# Reading a nanobody interface, mutation by mutation

The target is a DUF5333 domain-containing protein from Rhodobacterales. Its binding site is mostly helical, with a short strand and a loop, and mixes hydrophobic and charged side chains.

Target sequence: MTIRRTTRSLALSAFVAPVLMMSATHGAAASLSENKTINDGLFAIAAADEIRKTCPSIDARMLKALGFLNSLESHARQQGYSKREIDDFVDSKADKKRLEKRAADYLAAKGAVSARPETYCTVGRAEIAANSQIGALLKAK

Starting nanobody: QLQLVESGGGLVQAGGSMRLSCAASRNVEDYLMGWHRQAPGKQRELVAKISGGKTSYADSVKGRFTISRDNTKNTVYLQMNSLKVEDTAVYYCAAQESLLDPLYWGQGTQVTVSS

This is the structural model for those sequences.
């Protein structure tokens, strides 16, 4: 009585789990000039700058404004904008002028009148009291 | 590019005076110009700034320090009177056209106030 060994060929199909490559698709706008988060932050800086230039009793918090500007740059890099795209945007006189106009229009809508610099002080104090993005960059003297 | 060069720092006795100069490579009449300082182990702080005819000072230096400029020389000054040991720091000149623009920095000049 001869017992024959049955050879089982174990074909181990390695289950290669599909590696889900989570592509972090950065939905960056075509240009930084269309990016809402960046442009709203820069608008707040532009409005604070207009207030500090025009109102003698309100100063800008220069290092806080620099820190906020640096945080906006970091945010743009995290969204996938290159250093070159950021540098080109920062150097854009057209984009700076557009942001300055947006700031002027906002301040005018809040009651600032260019012929009456004290009206900028009233607007600036309201922004400070509200703890707005604009007000956070300002200090009453 | 705008270049800023500080001069006039050094060693001074407490109660003494010193004037710092910041020479700009071009006209800076329309710039927000400032002096900052960094003491050992501390964060950099604004000391004084000038924009147009408007000046502003840190509380710790009010009445002792005066910022001024000479637009014919593209130079900004910091006159420091009644100096204290606490004023010991590296002093940096800074310039920006608006708050939207990057800051240009000088290399700094050491001020040491000895008792």

Both chains are numbered sequentially, with no antibody numbering scheme. All structures and binding effects here are computed, and only experiments could confirm them. Each step mutates the parent sequence, meaning the best nanobody so far, and is judged against it. Mutations carry forward only where stated.

## Step 1: E97L

What happens when E97, in the binder's CDR3, becomes leucine?

Prediction: E97L is predicted to bind more tightly and joins the parent sequence. The glutamate has no steady partner, and the leucine only grazes target R52 and K96. Such light contacts do not explain the gain.

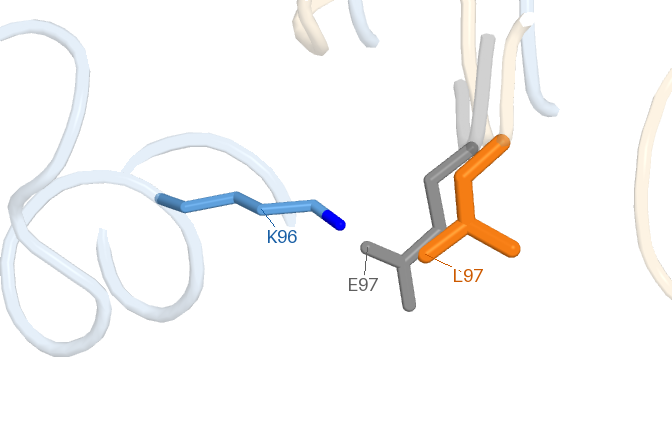
E97L near target K96, with the old side chain gray, the new one orange and the target residue blue. Dashes in these pictures mark polar contacts in a single prediction; the text counts only contacts that most of the models share.

## Step 2: L103I

Does it matter if L103 in CDR3 becomes its isomer, isoleucine?

Prediction: With L103I, the nanobody is predicted to bind more weakly. Both side chains rest against target L66. Isoleucine branches closer to the backbone, which may make the same contact a poorer fit.

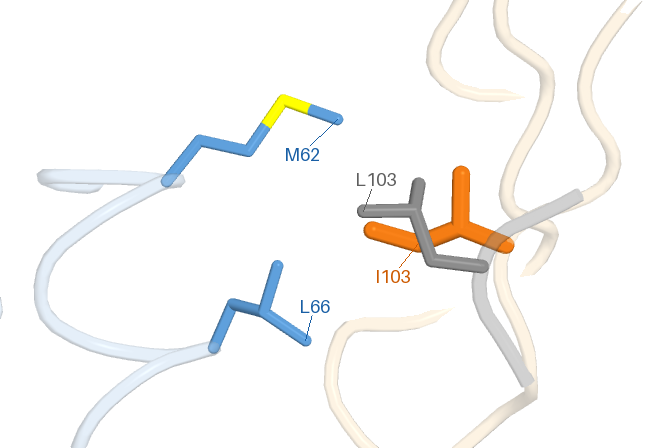
L103I with target M62 and L66.

## Step 3: K49L

How does leucine fare in place of K49 in CDR2?

Prediction: K49L is predicted to bind far more weakly. The lysine lies against target D59 and donates a hydrogen bond to the backbone of target A60. Leucine has no side-chain donor and meets target M62 instead. The binder shifts, gaining some packing but losing the hydrogen bonds from its K54 and S56 to target C55 and D59, respectively.

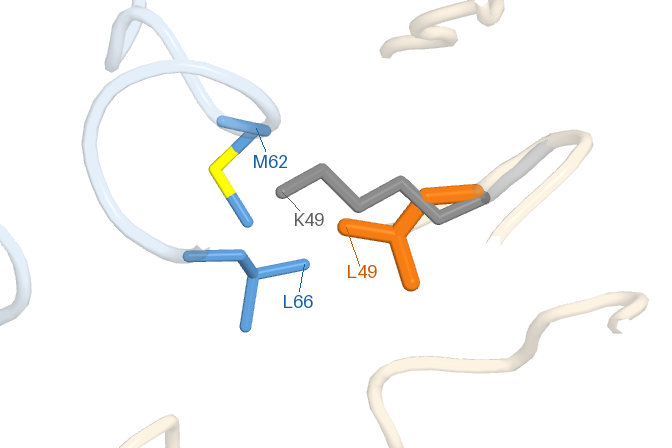
K49L with target M62 and L66, the old binder overlaid on the new pose.

## Step 4: K54L and T55S

What if the CDR2 neighbours K54 and T55 become leucine and serine?

Prediction: The K54L and T55S variant is predicted to bind far more weakly. The lysine hydrogen-bonds to the backbone of target R52, C55 and I58 and forms a salt bridge with target D59, whereas leucine merely brushes target T54. Binder position 55 loses its backbone hydrogen bond to target K141, and the pose moves. Losing the lysine's network is a plausible cause, though neither mutation is tested alone.

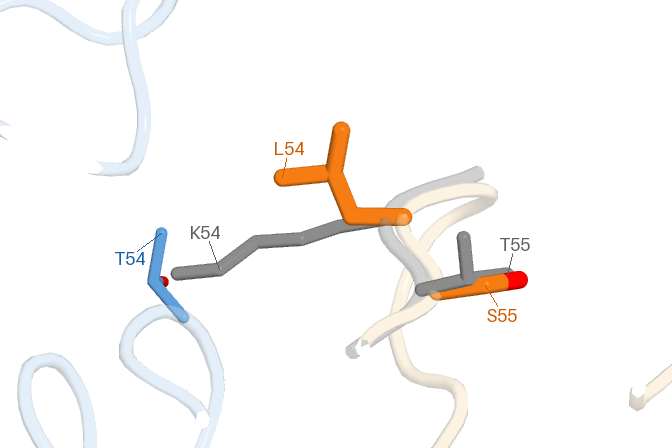
K54L and T55S with target T54, the old binder overlaid on the new pose.

## Step 5: S98A

What comes of removing the hydroxyl from S98 in CDR3?

Prediction: S98A is predicted to bind far more weakly, and no reliable complex emerges. The serine only skims target D49, R52 and K96, so its contacts do not account for the drop. Its hydroxyl may help shape the loop.

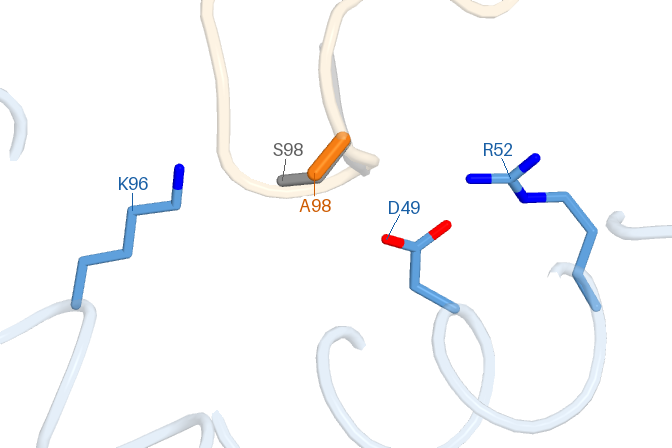
S98A with target D49, R52 and K96.

## Step 6: L32V

How does the binder respond when L32 in CDR1 becomes valine?

Prediction: This variant is predicted to bind far more weakly, with its position on the target uncertain. Leucine nestles against target R52 and M62, and valine, one carbon shorter, may not reach them.

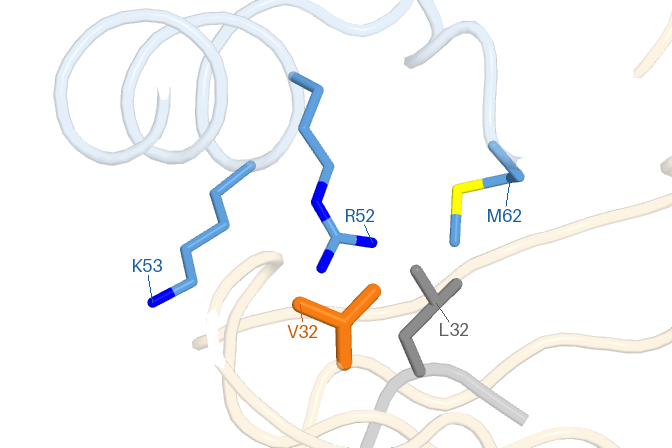
L32V with target R52, K53 and M62.

## Step 7: L32Y

And what does tyrosine do at the same position?

Prediction: L32Y is also predicted to bind far more weakly, again without a dependable pose. With both a smaller and a larger residue disfavored, the space beside target R52 and M62 seems to suit leucine's shape.

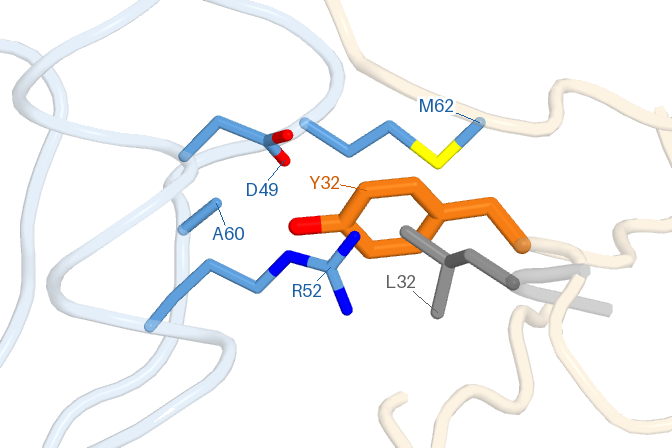
L32Y with target D49, R52, A60 and M62.

## Step 8: S51Y and S56N

What follows when the CDR2 serines S51 and S56 become tyrosine and asparagine?

Prediction: With S51Y and S56N, the binder is predicted to bind far more weakly and cannot be placed with confidence. In the parent sequence, S51 hydrogen-bonds to target R52, and S56 to target D59. Bulkier residues may crowd these close contacts, but either mutation could be responsible.

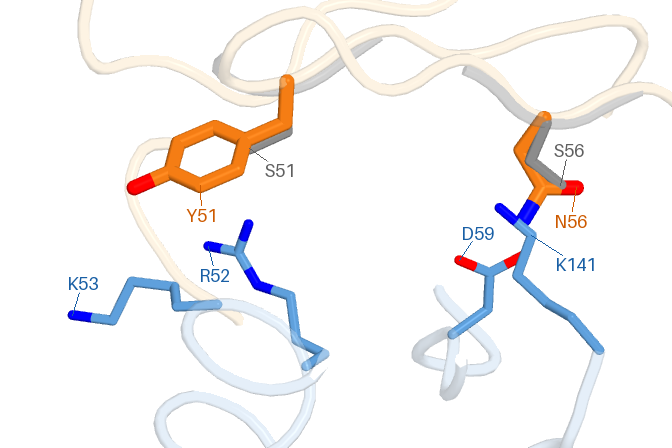
S51Y and S56N with target R52, K53, D59 and K141, the variant overlaid on the earlier pose.

## Step 9: V28I and S56D

How does isoleucine at CDR1 position 28 combine with aspartate at CDR2 position 56?

Prediction: The V28I and S56D variant is predicted to bind more weakly. Binder position 28 has no steady contact either way. The aspartate gives up serine's hydrogen bond to target D59 and instead touches target L63 and bonds to its backbone, while binder L99 loses contact with target A60. Repulsion from target D59 may contribute, although S56D is not isolated.

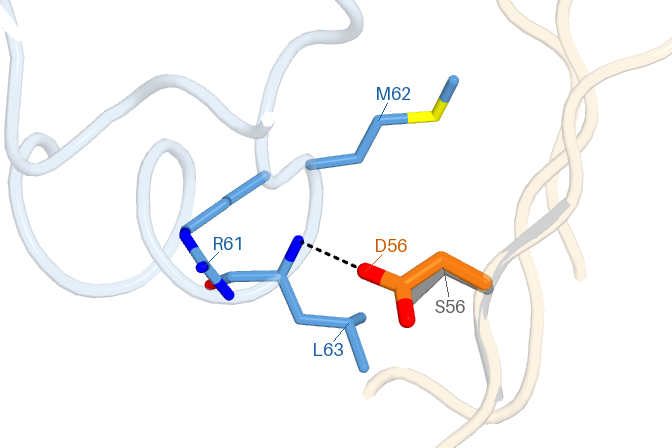
S56D with target R61, M62 and L63, the old binder overlaid on the new pose.

## Step 10: K49I

What does isoleucine do in place of binder K49?

Prediction: K49I is predicted to bind far more weakly. Like leucine, isoleucine settles against target M62 and loses the hydrogen bond to target A60. The pose shifts, and binder S56 and L99 lose their hydrogen bonds too. Both replacements suggest that lysine's amino group helps hold the binder in register.

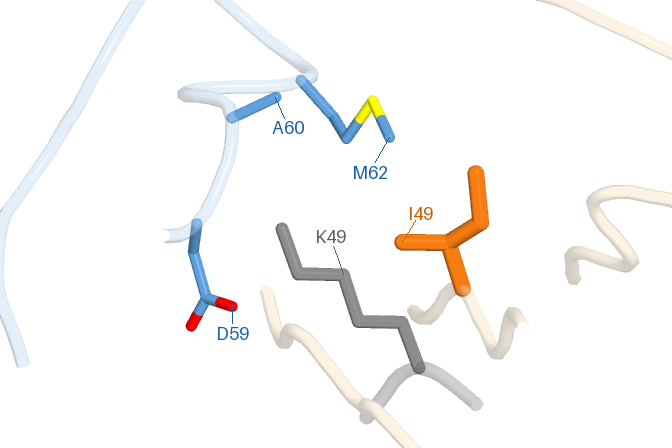
K49I with target D59, A60 and M62.

## Step 11: D101T

What if D101 in CDR3 becomes a neutral threonine?

Prediction: D101T is predicted to bind far more weakly, leaving no trustworthy pose. The aspartate forms a salt bridge with target K96. Threonine cannot supply that charge, which probably explains the loss.

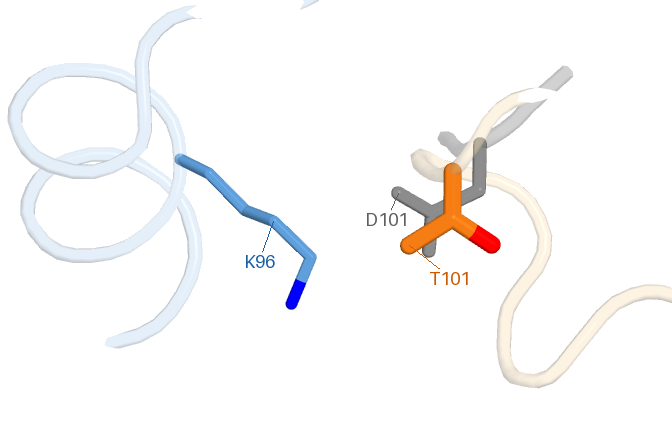
D101T with target K96.

## Step 12: S56V and L103S

How does the binder fare with valine at position 56 and serine at 103?

Prediction: Carrying S56V and L103S, it is predicted to bind far more weakly, and its placement is unresolved. Valine lacks the hydroxyl that bonds to target D59, while serine lacks the hydrophobic bulk that covers target L66. Their separate costs are unknown.

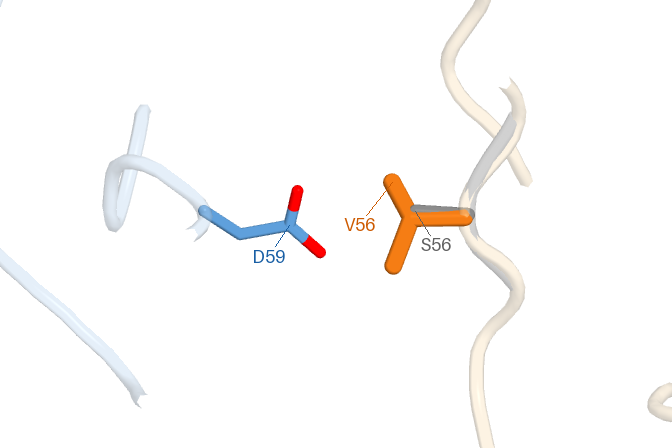
S56V with target D59, the variant overlaid on the earlier pose.

## Step 13: E29I and S51D

What happens when E29 in CDR1 becomes isoleucine and S51 in CDR2 becomes aspartate?

Prediction: With E29I and S51D, the nanobody is predicted to bind more tightly, and both enter the parent sequence. Where serine offers a hydrogen bond, aspartate lies against target R52 and forms a salt bridge. Binder position 29 has no steady contact before or after. The new charge pair is a likely contributor, but the gain belongs to both mutations together.

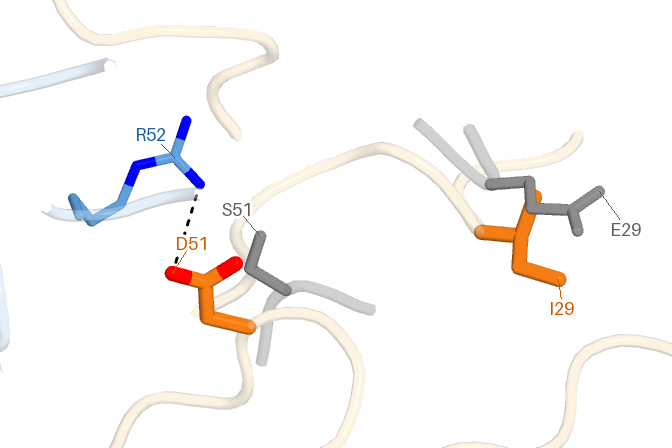
S51D and E29I with target R52.

## Step 14: S98E

What does glutamate bring to binder position 98?

Prediction: S98E is predicted to bind far more weakly. Unlike the lightly touching serine, glutamate forms salt bridges with target K53 and K96, but it also approaches the acidic target residues D49 and E100. Repulsion may outweigh attraction, and the alanine result suggests that losing serine is itself costly.

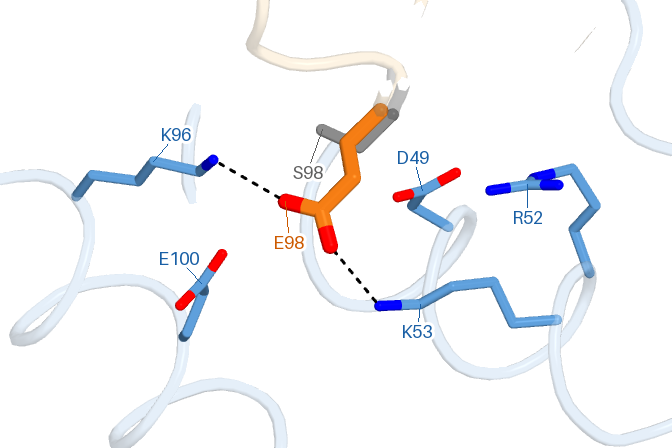
S98E with target D49, R52, K53, K96 and E100.

## Step 15: T55Y

How does tyrosine compare with T55 in CDR2?

Prediction: T55Y is predicted to bind more tightly and is kept in the parent sequence. The backbone hydrogen bond to target K141 disappears and tyrosine finds no lasting partner, so the contacts leave this gain unexplained.

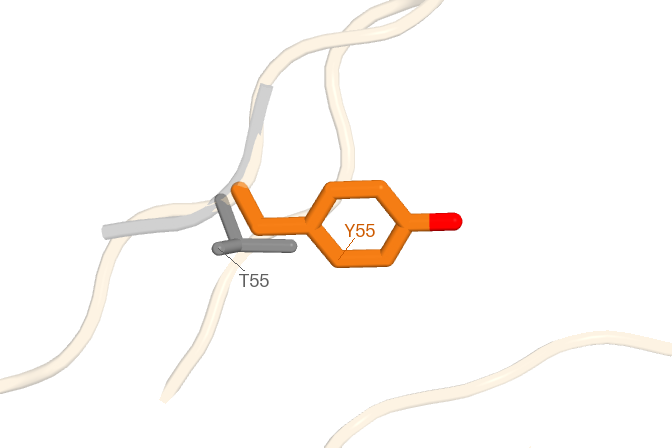
T55Y, with no target residue near enough to be drawn.

## Step 16: L99Y

What if L99 in CDR3 becomes tyrosine?

Prediction: L99Y is predicted to bind far more weakly. Leucine sits among target A48, D49, A60 and A65. Tyrosine keeps these contacts, adds target I45 and hydrogen-bonds to the backbone of target R61 and L137. However, binder K49 loses its bond to target A60. The larger ring may strain its surroundings, so extra contacts need not mean a better fit.

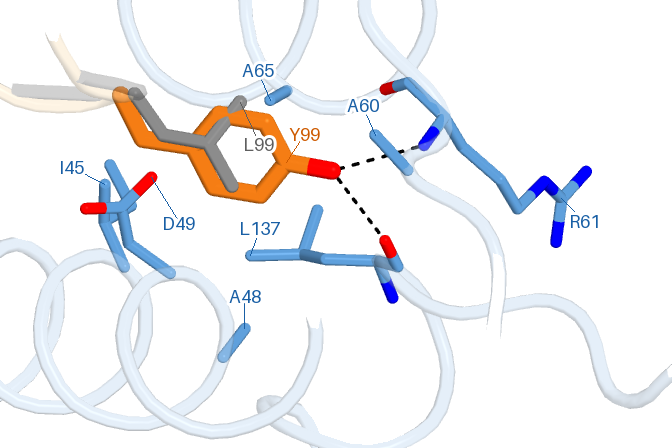
L99Y with target I45, A48, D49, A60, R61, A65 and L137.

## What this target wants from a binder

The best design carries E29I, S51D, T55Y and E97L, and is predicted to bind far more tightly than the starting nanobody.

Final sequence: QLQLVESGGGLVQAGGSMRLSCAASRNVIDYLMGWHRQAPGKQRELVAKIDGGKYSYADSVKGRFTISRDNTKNTVYLQMNSLKVEDTAVYYCAAQLSLLDPLYWGQGTQVTVSS

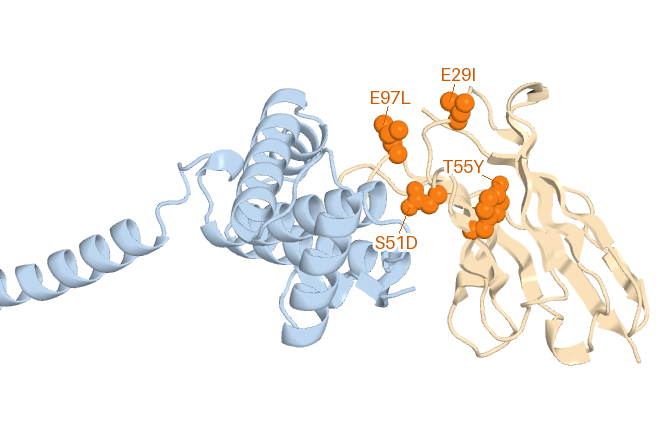
The final complex, with the target pale blue, the binder pale orange and side chains that differ from the start as orange spheres.

The predictions favor a polar contact surface on the binder's CDR2: lysines at 49 and 54 to bond to the target backbone, aspartate at 51 facing target R52, and serine at 56 facing target D59. In CDR3, they favor serine at 98 and aspartate at 101, opposite target K96.

Binder leucines supply much of the packing: L32 against target R52 and M62, L99 among the target's alanines, and L103 against target L66. Binder L100 covers target L42, I45 and A46, though it is never varied. Binder I29, Y55 and L97 are retained without a clear contact role.

The computed results argue against hydrophobic replacements for the CDR2 lysines, reshaping the leucines at binder positions 32, 99 and 103, removing the charge at 101, and placing acidic side chains close to the target's own.